Substitutions in a nanobody against a bacterial HTH cro/C1-type domain-containing protein

The target, an HTH cro/C1-type domain-containing protein from bacteria: MYERIRNMREDMDMTQSQIAEHLNIHQTTYSDYEIGKLNIPVQVLGKIADLFGTSIDYLVNRTDVKKPYPRRK

The starting nanobody, numbered sequentially along its chain: QVQLQESGGGLVQAGGSLRLSCAASGSGVSNALRGWYRQAPGKEREFVAAISYTGSTIYADSVKGRFTISRDNAKNTVYLQMNSLKPEDTAVYYCAVGVVVSRATVYWGQGTQVTVSS

A model of the two together, with the target as the first chain:
């Protein structure tokens, strides 16, 4: 269960379909990502972090610091 | 904290255009997801459009092709260009900022009325 990803999406009143379309994946794949049924590819995690303005580490519970790190390039 | 100022609402005839603006100030807004929402009388608030820090956009199906969200990072301002307006677009439009500080906190503007007459 990726509660942080689900919570950020729900807090912005966005549907799984809207996020899935943004990621160019099927809604059912995104749903399986949120509940932890499928492993999320690191590049997809990066896109989700960029969308919500946070870090991969925050999304996967490796930190409580929500602020994104300085970006490369 | 975060302050949001919407402007640009008004009365417009069907088929017309309006451009809404939302200036933001405060901690955490520069990297935040910025969005527009609307609420018609007697209905729940609905998502209209969002734009990420990097410029990626998401639109509700009901507005795709008619509305365009954009941002000016130097002014911390987002815009909603609304074209081909229909009476069903009549609502109070709110801008929002999703600041990820403690638990995902969303700040809302006071709203601006958009009325589309036939």
């Amino acid at each position: 269960m990726y509660e942080r990803i689900r919570n950020m999406r729900e807090d912005m009143d966005m549907t799984q379909s809207q996020i899935a379309e943004h990621l160019n994946i099927h809604q059912t794949t995104y749903s399986d990502y949120e509940i932890g049924k499928l492993n999320i590819p690191v590049q997809v995690l990066g896109k989700i972090a960029d969308l919500f303005g946070t870090s991969i580490d925050y999304l996967v519970n490796r930190t409580d610091v929500k602020k994104p790190y300085p970006r490369r390039k | 904290q975060v302050q949001l100022q919407e402007s640009g609402g008004g009365l417009v005839q069907a088929g017309g255009s309006l451009r809404l603006s939302c200036a933001a100030s405060g901690s955490g807004v520069s990297n935040a997801l910025r969005g527009w929402y609307r609420q018609a009388p007697g209905k729940e608030r609905e998502f209209v459009a969002a734009i990420s820090y990097t410029g990626s956009t998401i639109y509700a199906d009901s507005v795709k092709g008619r509305f365009t969200i954009s941002r000016d990072n130097a002014k911390n301002t987002v815009y909603l260009q609304m074209n081909s307006l229909k009476p069903e677009d009549t609502a109070v439009y709110y801008c929002a900022v999703g600041v990820v500080v403690s638990r995902a906190t969303v700040y809302w503007g006071q709203g601006t009325q958009v009325t589309v007459s036939s």

Every structure and every effect on binding described here is a computed prediction, not a measurement.

Is the Tyr53Phe variant predicted to bind the target better than the starting nanobody? No, it is on par. In the binder's CDR2 loop, Tyr53 only grazes target Arg71, while phenylalanine, the same ring without the hydroxyl, rests against target Asp50. The exchange brings no evident gain, so the starting sequence remains the working design.

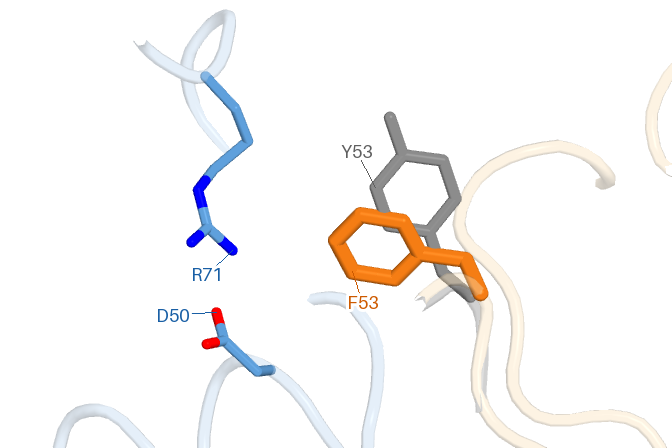
Tyr53Phe beside target Asp50 and Arg71, with the old side chain in gray, the new one in orange and target residues in blue. Throughout, dashed lines are the polar contacts of just the one model drawn; some don't hold up in repeat predictions, and the text doesn't count them.

What do Ser52Ala, Ser56Asp and Gly98Leu together do to predicted binding strength? It increases, and all three enter the working design. In CDR2, Ala52 keeps the serine's contact with target Leu51, and Asp56 settles against target His22, which Ser56 scarcely reached. In CDR3, Gly98 only brushed target Met12 and Phe52, whereas leucine packs against both and against Met8.

Filling space beside three hydrophobic side chains is a plausible source of the gain, though this variant cannot apportion credit. Elsewhere, the backbone of binder Ala104 gains a hydrogen bond to target Tyr58, and binder Asp61 no longer sits near the like charge of target Glu21.

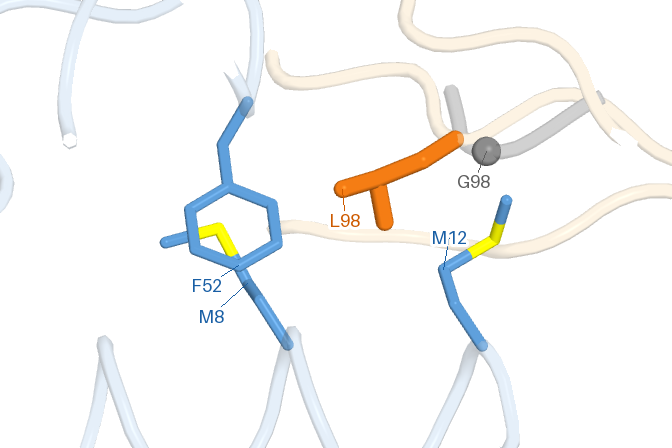
Gly98Leu with target Met8, Met12 and Phe52.

Do Leu33Val, Tyr59Thr and Ser102Val add up to a predicted gain in affinity? No, they reduce it sharply, and no reliable bound arrangement emerges. In the working design, Leu33 in CDR1 lies against target Met12 and Phe52, Tyr59 in CDR2 skims target Gln18, and Ser102 in CDR3 shares a backbone hydrogen bond with target Val65. The shorter valine may fall short of the hydrophobic patch at position 33, but the other substitutions could contribute.

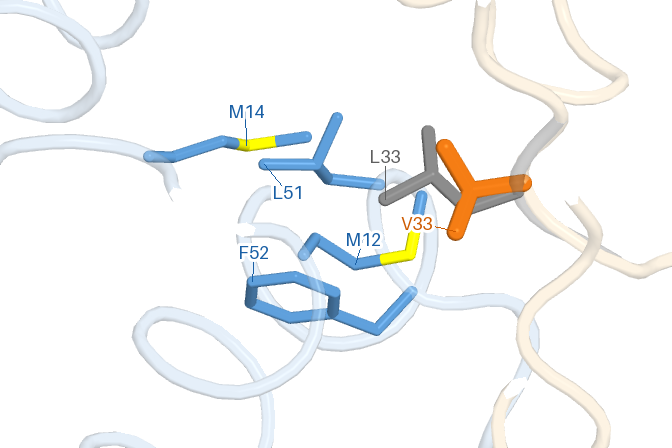
Leu33Val with target Met12, Met14, Leu51 and Phe52.

Do Leu33Trp, Leu98Tyr and Val100Leu make the modelled association less stable? Yes, much less, and the nanobody's placement becomes uncertain. Both original leucines meet target Met12 and Phe52, while Val100 in CDR3 lies on target Thr54 and Tyr58. All three replacements are larger, so crowding is a reasonable guess, particularly with two aromatic side chains aimed at one patch.

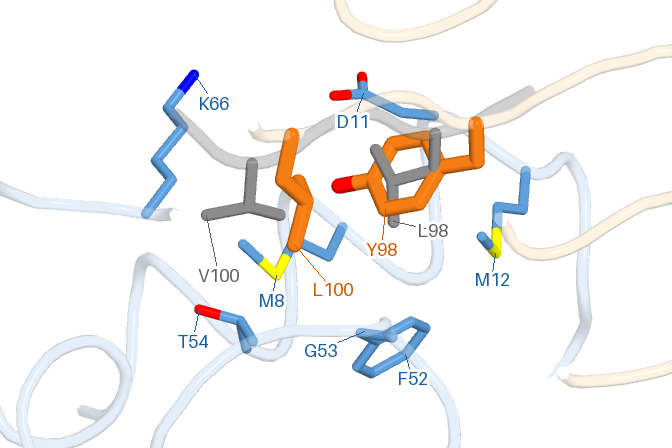
Val100Leu and Leu98Tyr amid target residues including Met8, Met12, Phe52 and Thr54.

Is the variant with Leu33Phe, Ser102Tyr and Arg103Lys a predicted improvement over the working design? No, it is a long step backward. Phe33 keeps the leucine's partners, target Met12 and Phe52, and adds Met14 and Leu51. Tyr102 trades the backbone bond to target Val65 for contact with Asp64, while Lys103, like the arginine, hardly meets target Tyr58.

Meanwhile, binder Tyr53 loses its contacts, binder Ile58 shifts from target Gln18 toward Met14, and binder Asp61 again approaches target Glu21. Extra contacts at one position may come at the expense of the surrounding fit.

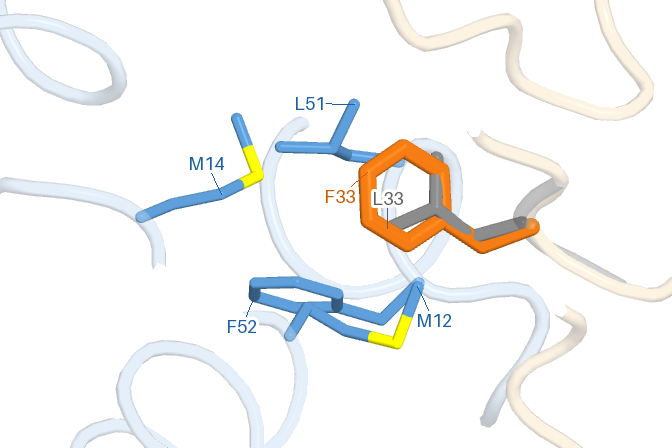
Leu33Phe with target Met12, Met14, Leu51 and Phe52.

How do Ser30Thr, Leu33Lys and Asp56Ser affect predicted binding strength? It falls steeply, leaving no dependable model of the complex. Ser30 in CDR1 has no lasting target contact to lose, and position 56 returns to a residue that scarcely reached target His22. Lysine is the likeliest culprit, since it brings a charge to where Leu33 meets the nonpolar target Met12 and Phe52, though it is not tested alone.

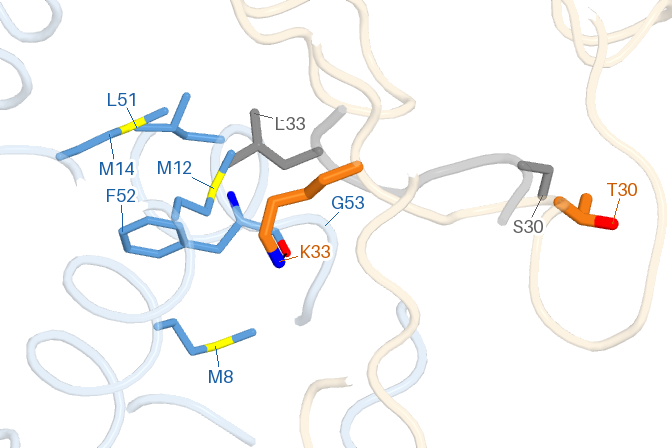
Leu33Lys and Ser30Thr amid target residues including Met12, Met14, Leu51 and Phe52.

Is the combination of Leu33Thr, Tyr59Lys and Leu98Phe expected to raise affinity? No, it lowers it greatly. Thr33 hydrogen-bonds to the backbone of target Leu51 but gives up packing on Met12 and Phe52. Phe98 retains only Met12 of the leucine's three target partners, and Lys59 loses the faint contact with target Gln18. Binder Ala52 also leaves target Leu51. A new hydrogen bond apparently cannot make up for so much lost hydrophobic packing.

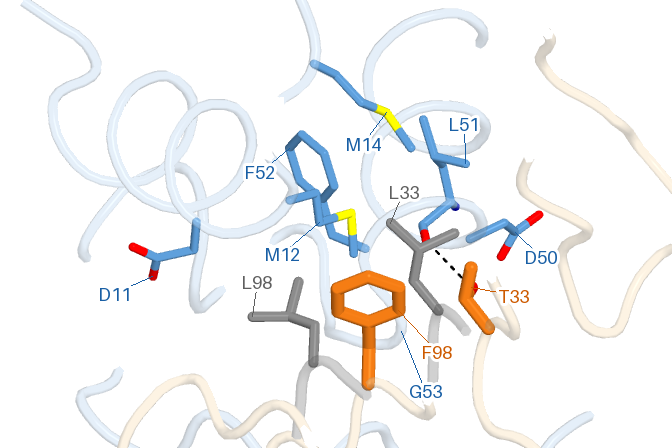
Leu33Thr and Leu98Phe amid target residues including Met12, Leu51 and Phe52.

Does Ile58His destabilize the predicted complex? Yes, severely, and no convincing binding position remains. Ile58 in CDR2 nestles against Gln18, His22 and Leu51 on the target's helices. As the only substitution, histidine carries the blame; its flat, polar ring probably suits that space less well than a branched hydrocarbon does.

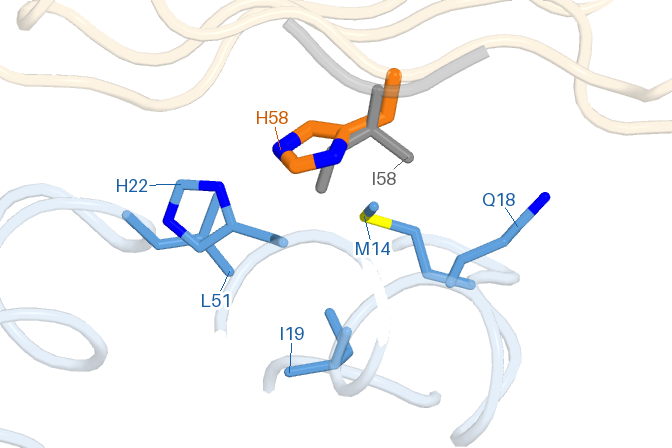
Ile58His with target Met14, Gln18, Ile19, His22 and Leu51.

Does the variant with Ser30Asp, Leu33Phe and Val100Phe improve on the working design in the predictions? No, it is far worse and cannot be placed on the target with confidence. Position 30 has no steady partner, but Leu33 fits against target Met12 and Phe52, and Val100 against target Thr54 and Tyr58. Two rings may be too bulky for these sites, although the added charge could also matter.

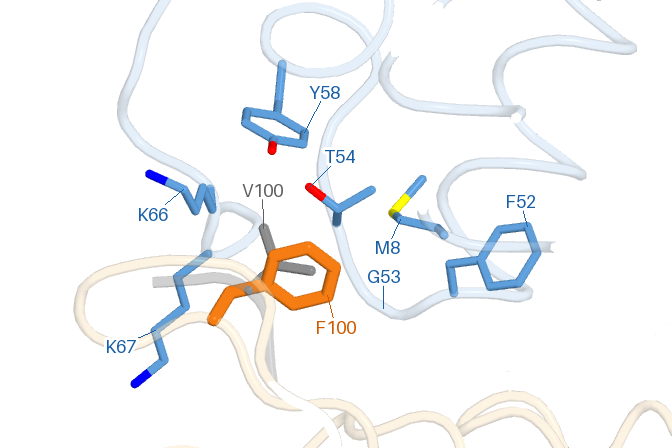
Val100Phe amid target residues including Phe52, Thr54, Tyr58 and Lys66.

What is the impact of Val29Ile, Arg34Met and Ser102Arg on computed binding strength? It increases, and the working design takes up all three. CDR1 positions 29 and 34 make no steady target contact before or after. Arg102 gives up the backbone bond to target Val65 and only grazes Tyr58, while binder Val101 loses target Lys66. These contacts do not explain the gain. An effect on the nanobody's own loop shapes is possible, but remains conjecture.

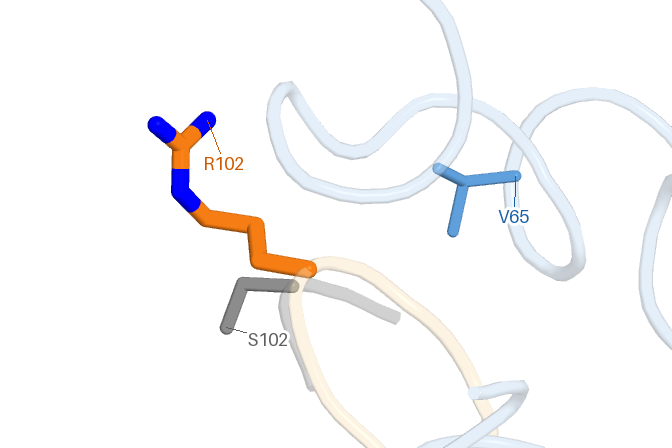
Ser102Arg with target Val65.

Is Tyr53Met predicted to be a gain-of-affinity substitution? No, it reduces affinity. In the current working design, Tyr53 hydrogen-bonds to target Asp50 and lies against both Asp50 and Gly53. Methionine holds no steady contact, and its largely nonpolar side chain may offer little to a surface bearing an acidic group.

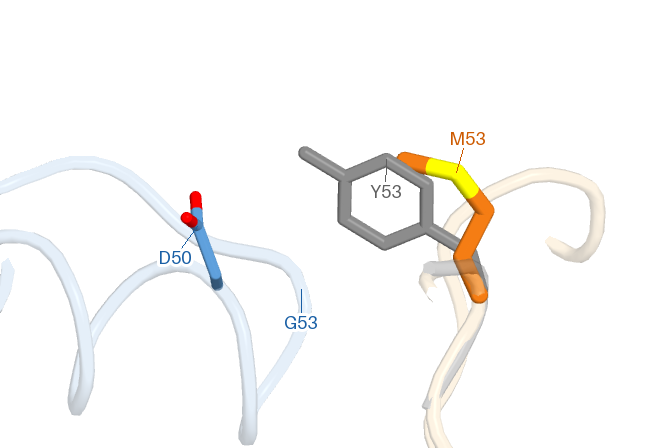
Tyr53Met with target Asp50 and Gly53.

Do Tyr53Leu, Ile58Leu and Tyr59Asp loosen the modelled association? Yes, it becomes far less stable. Leu53 loses the tyrosine's contacts with target Asp50 and Gly53. Leu58 keeps target Gln18 and His22 but exchanges Leu51 for Ile19, and Asp59, like the tyrosine, only skims target Gln18. Moving a branch in the side chain thus appears to alter the packing at position 58, though its share of the loss is unknown.

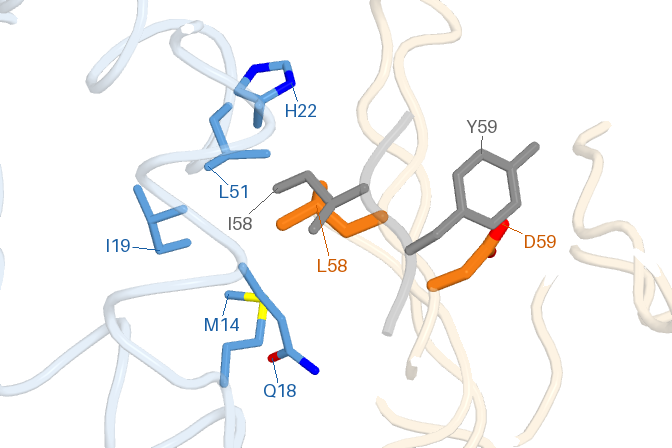
Ile58Leu and Tyr59Asp with target Met14, Gln18, Ile19, His22 and Leu51.

Should we expect better binding from the variant with Leu33Val, Asp56Leu and Leu98Ile? No, it is a large step backward, with no trustworthy bound structure. It replaces the aspartate against target His22 and both leucines on target Met12 and Phe52. Valine and isoleucine are hydrophobic too, but they branch closer to the backbone and may not fill the same space.

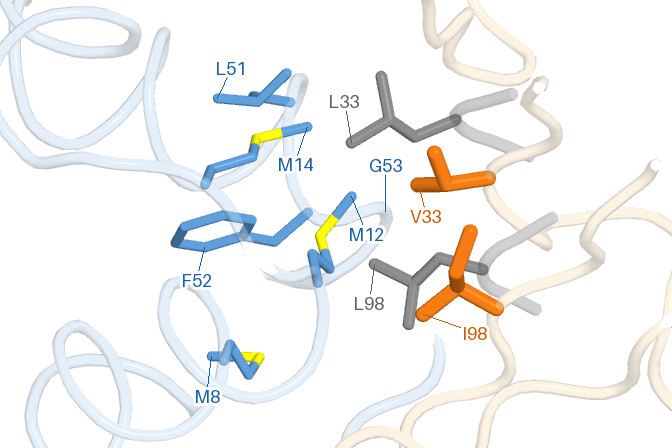
Leu33Val and Leu98Ile amid target residues including Met8, Met12 and Phe52.

What happens to predicted binding strength with Ile58Asp? It drops drastically, and the model finds no settled placement. Aspartate puts a short, charged side chain where isoleucine packs against target Gln18, His22 and Leu51, and burying a charge is costly. Together with the histidine result, this suggests that the site favors nonpolar packing.

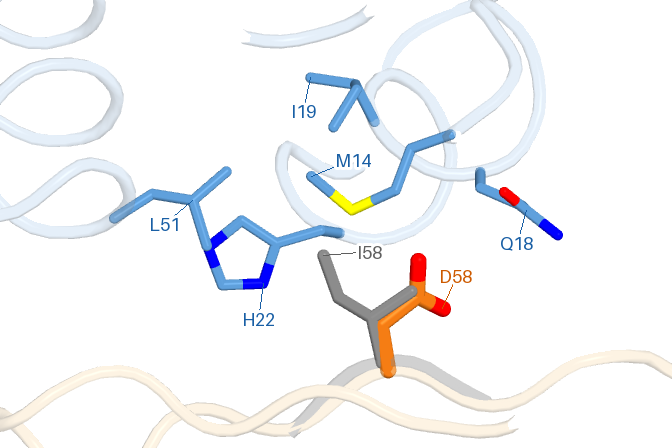
Ile58Asp, laid onto the earlier design's pose, with target Met14, Gln18, Ile19, His22 and Leu51.

Do Asp56Ser, Leu98Gly and Arg102Asp bring a computed gain in affinity? No, they reduce it. The first two restore starting residues: Ser56 hardly reaches target His22, and Gly98 keeps only a trace of contact with target Met12, losing Met8 and Phe52. Asp102 leaves target Tyr58 and gains a backbone hydrogen bond to Lys66, while binder Ala104 loses its bond to target Tyr58. The result fits the idea that Leu98 fills useful space, without isolating it.

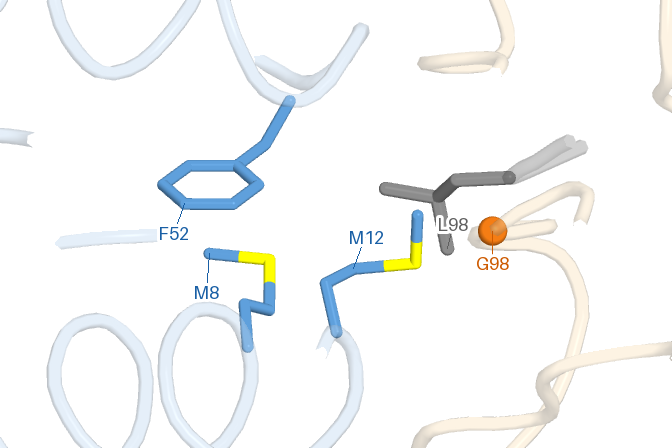
Leu98Gly with target Met8, Met12 and Phe52.

Is the association predicted to be less stable with Asp56Leu, Tyr59Glu and Val100Ile? Yes, by a wide margin, and the bound arrangement is unresolved. Leucine removes the polar group beside target His22, glutamate adds charge near target Gln18, and isoleucine enlarges the side chain on target Thr54 and Tyr58. Any of these could be responsible.

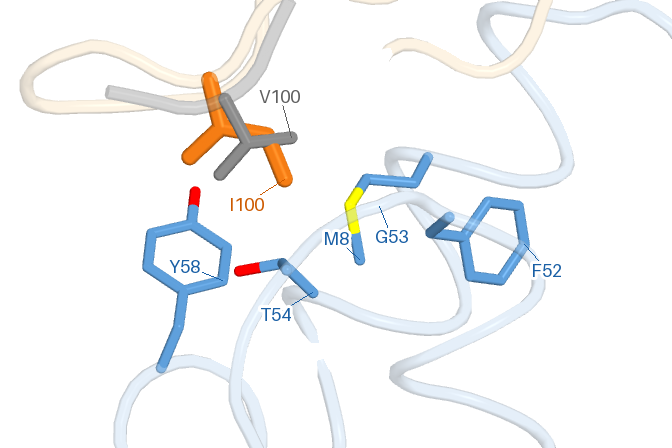
Val100Ile, laid onto the earlier design's pose, amid target residues including Phe52, Thr54 and Tyr58.

Is the Tyr53Arg variant a predicted improvement over the working design? Yes, and Arg53 is carried forward. It gives up the tyrosine's hydrogen bond to target Asp50 and its packing on Asp50 and Gly53, and makes no steady contact in return. Methionine lost the same contacts and fared worse, so contacts alone explain neither result. A loose attraction between arginine and target Asp50 would fit both, but no salt bridge appears.

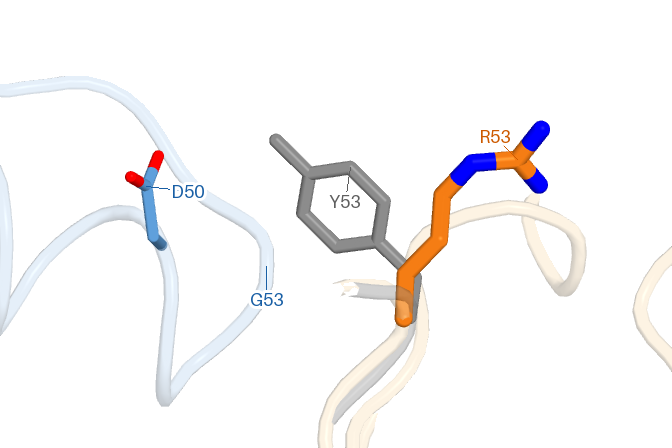
Tyr53Arg with target Asp50 and Gly53.

How does modelled binding strength respond to Ile58Thr, Ala104Leu and Val106Glu? It decreases greatly, with no credible placement on the target. Ile58 now meets target Met14 as well as Gln18, His22 and Leu51, and threonine is smaller and more polar. In CDR3, leucine may crowd the spot where Ala104 lies on target Met8 and bonds to Tyr58. Glutamate replaces a valine resting on target Asp11 and Met12, risking repulsion from the aspartate. These possible costs cannot be separated.

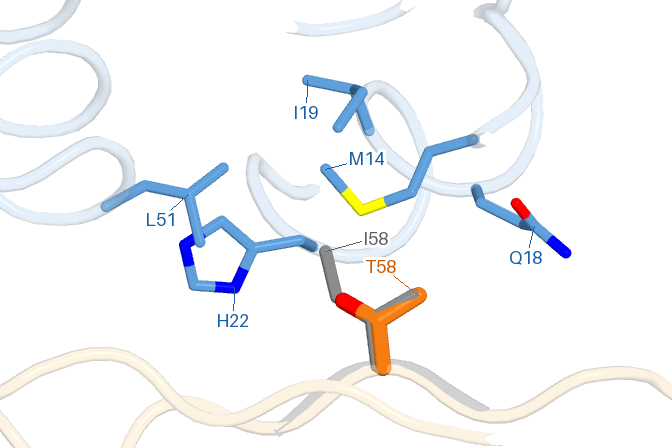
Ile58Thr, laid onto the earlier design's pose, with target Met14, Gln18, Ile19, His22 and Leu51.

Does Leu98Ile alone raise the predicted affinity? No, it lowers it sharply, and the complex no longer takes a reliable shape. Leu98 packs against target Met8, Met12 and Phe52, and isoleucine has the same size and similar hydrophobicity. Shape is the likely issue, since even glycine, in an earlier working design and alongside other changes, produced a milder loss.

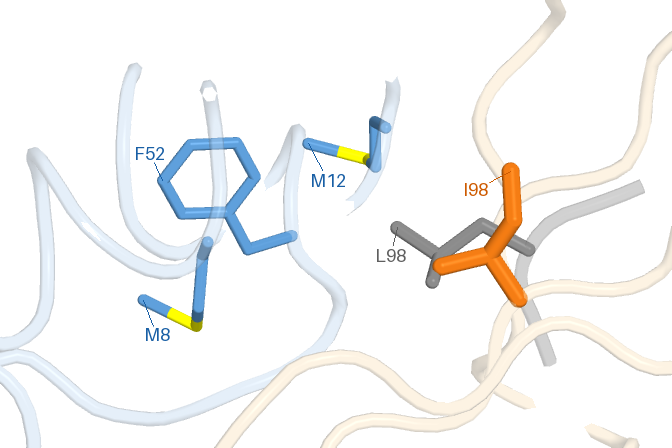
Leu98Ile with target Met8, Met12 and Phe52.

The best design overall carries Val29Ile, Arg34Met, Ser52Ala, Tyr53Arg, Ser56Asp, Gly98Leu and Ser102Arg. It is predicted to bind far better than the starting nanobody, and its interface is modelled with confidence.

Its sequence is: QVQLQESGGGLVQAGGSLRLSCAASGSGISNALMGWYRQAPGKEREFVAAIARTGDTIYADSVKGRFTISRDNAKNTVYLQMNSLKPEDTAVYYCAVLVVVRRATVYWGQGTQVTVSS

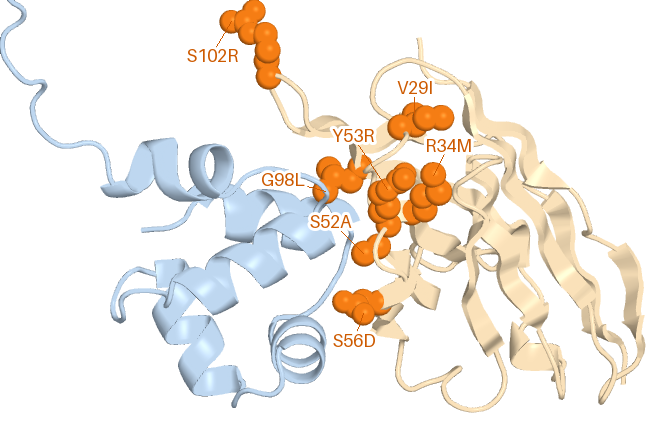
The whole final complex, with the target in pale blue, the binder in pale orange and the side chains that differ from the start as orange spheres.

What, then, does this target want from a binder? The predictions favor closely fitted aliphatic side chains: Leu33 and Leu98 on the target patch of Met8, Met12 and Phe52, and Ile58 against target Met14, Gln18, His22 and Leu51. The evidence is firmest at binder positions 58 and 98, where single substitutions are very damaging; every variant altering position 33 also fares badly, but always with other changes.

Small residues line this core, with binder Ala52 on target Leu51, Val100 on Thr54 and Tyr58, Ala104 on Met8, and Val106 on Asp11 and Met12. Binder Asp56 rests on target His22. The framework contributes too, though no variant tests it: binder Tyr37 hydrogen-bonds to the backbone of target Met12, Phe47 packs on target Asp13, Met14 and Gln18, and Arg45 and Lys64 form salt bridges with target Asp13 and Glu21, respectively.

At binder position 53, the predictions favor arginine over tyrosine or methionine, despite its lack of steady contact. They argue against polar or charged residues at position 58 and, less directly, against aromatic bulk at 33, 98 and 100 or polarity at 33. Even at equal size, they favor keeping leucine's particular shape at position 98.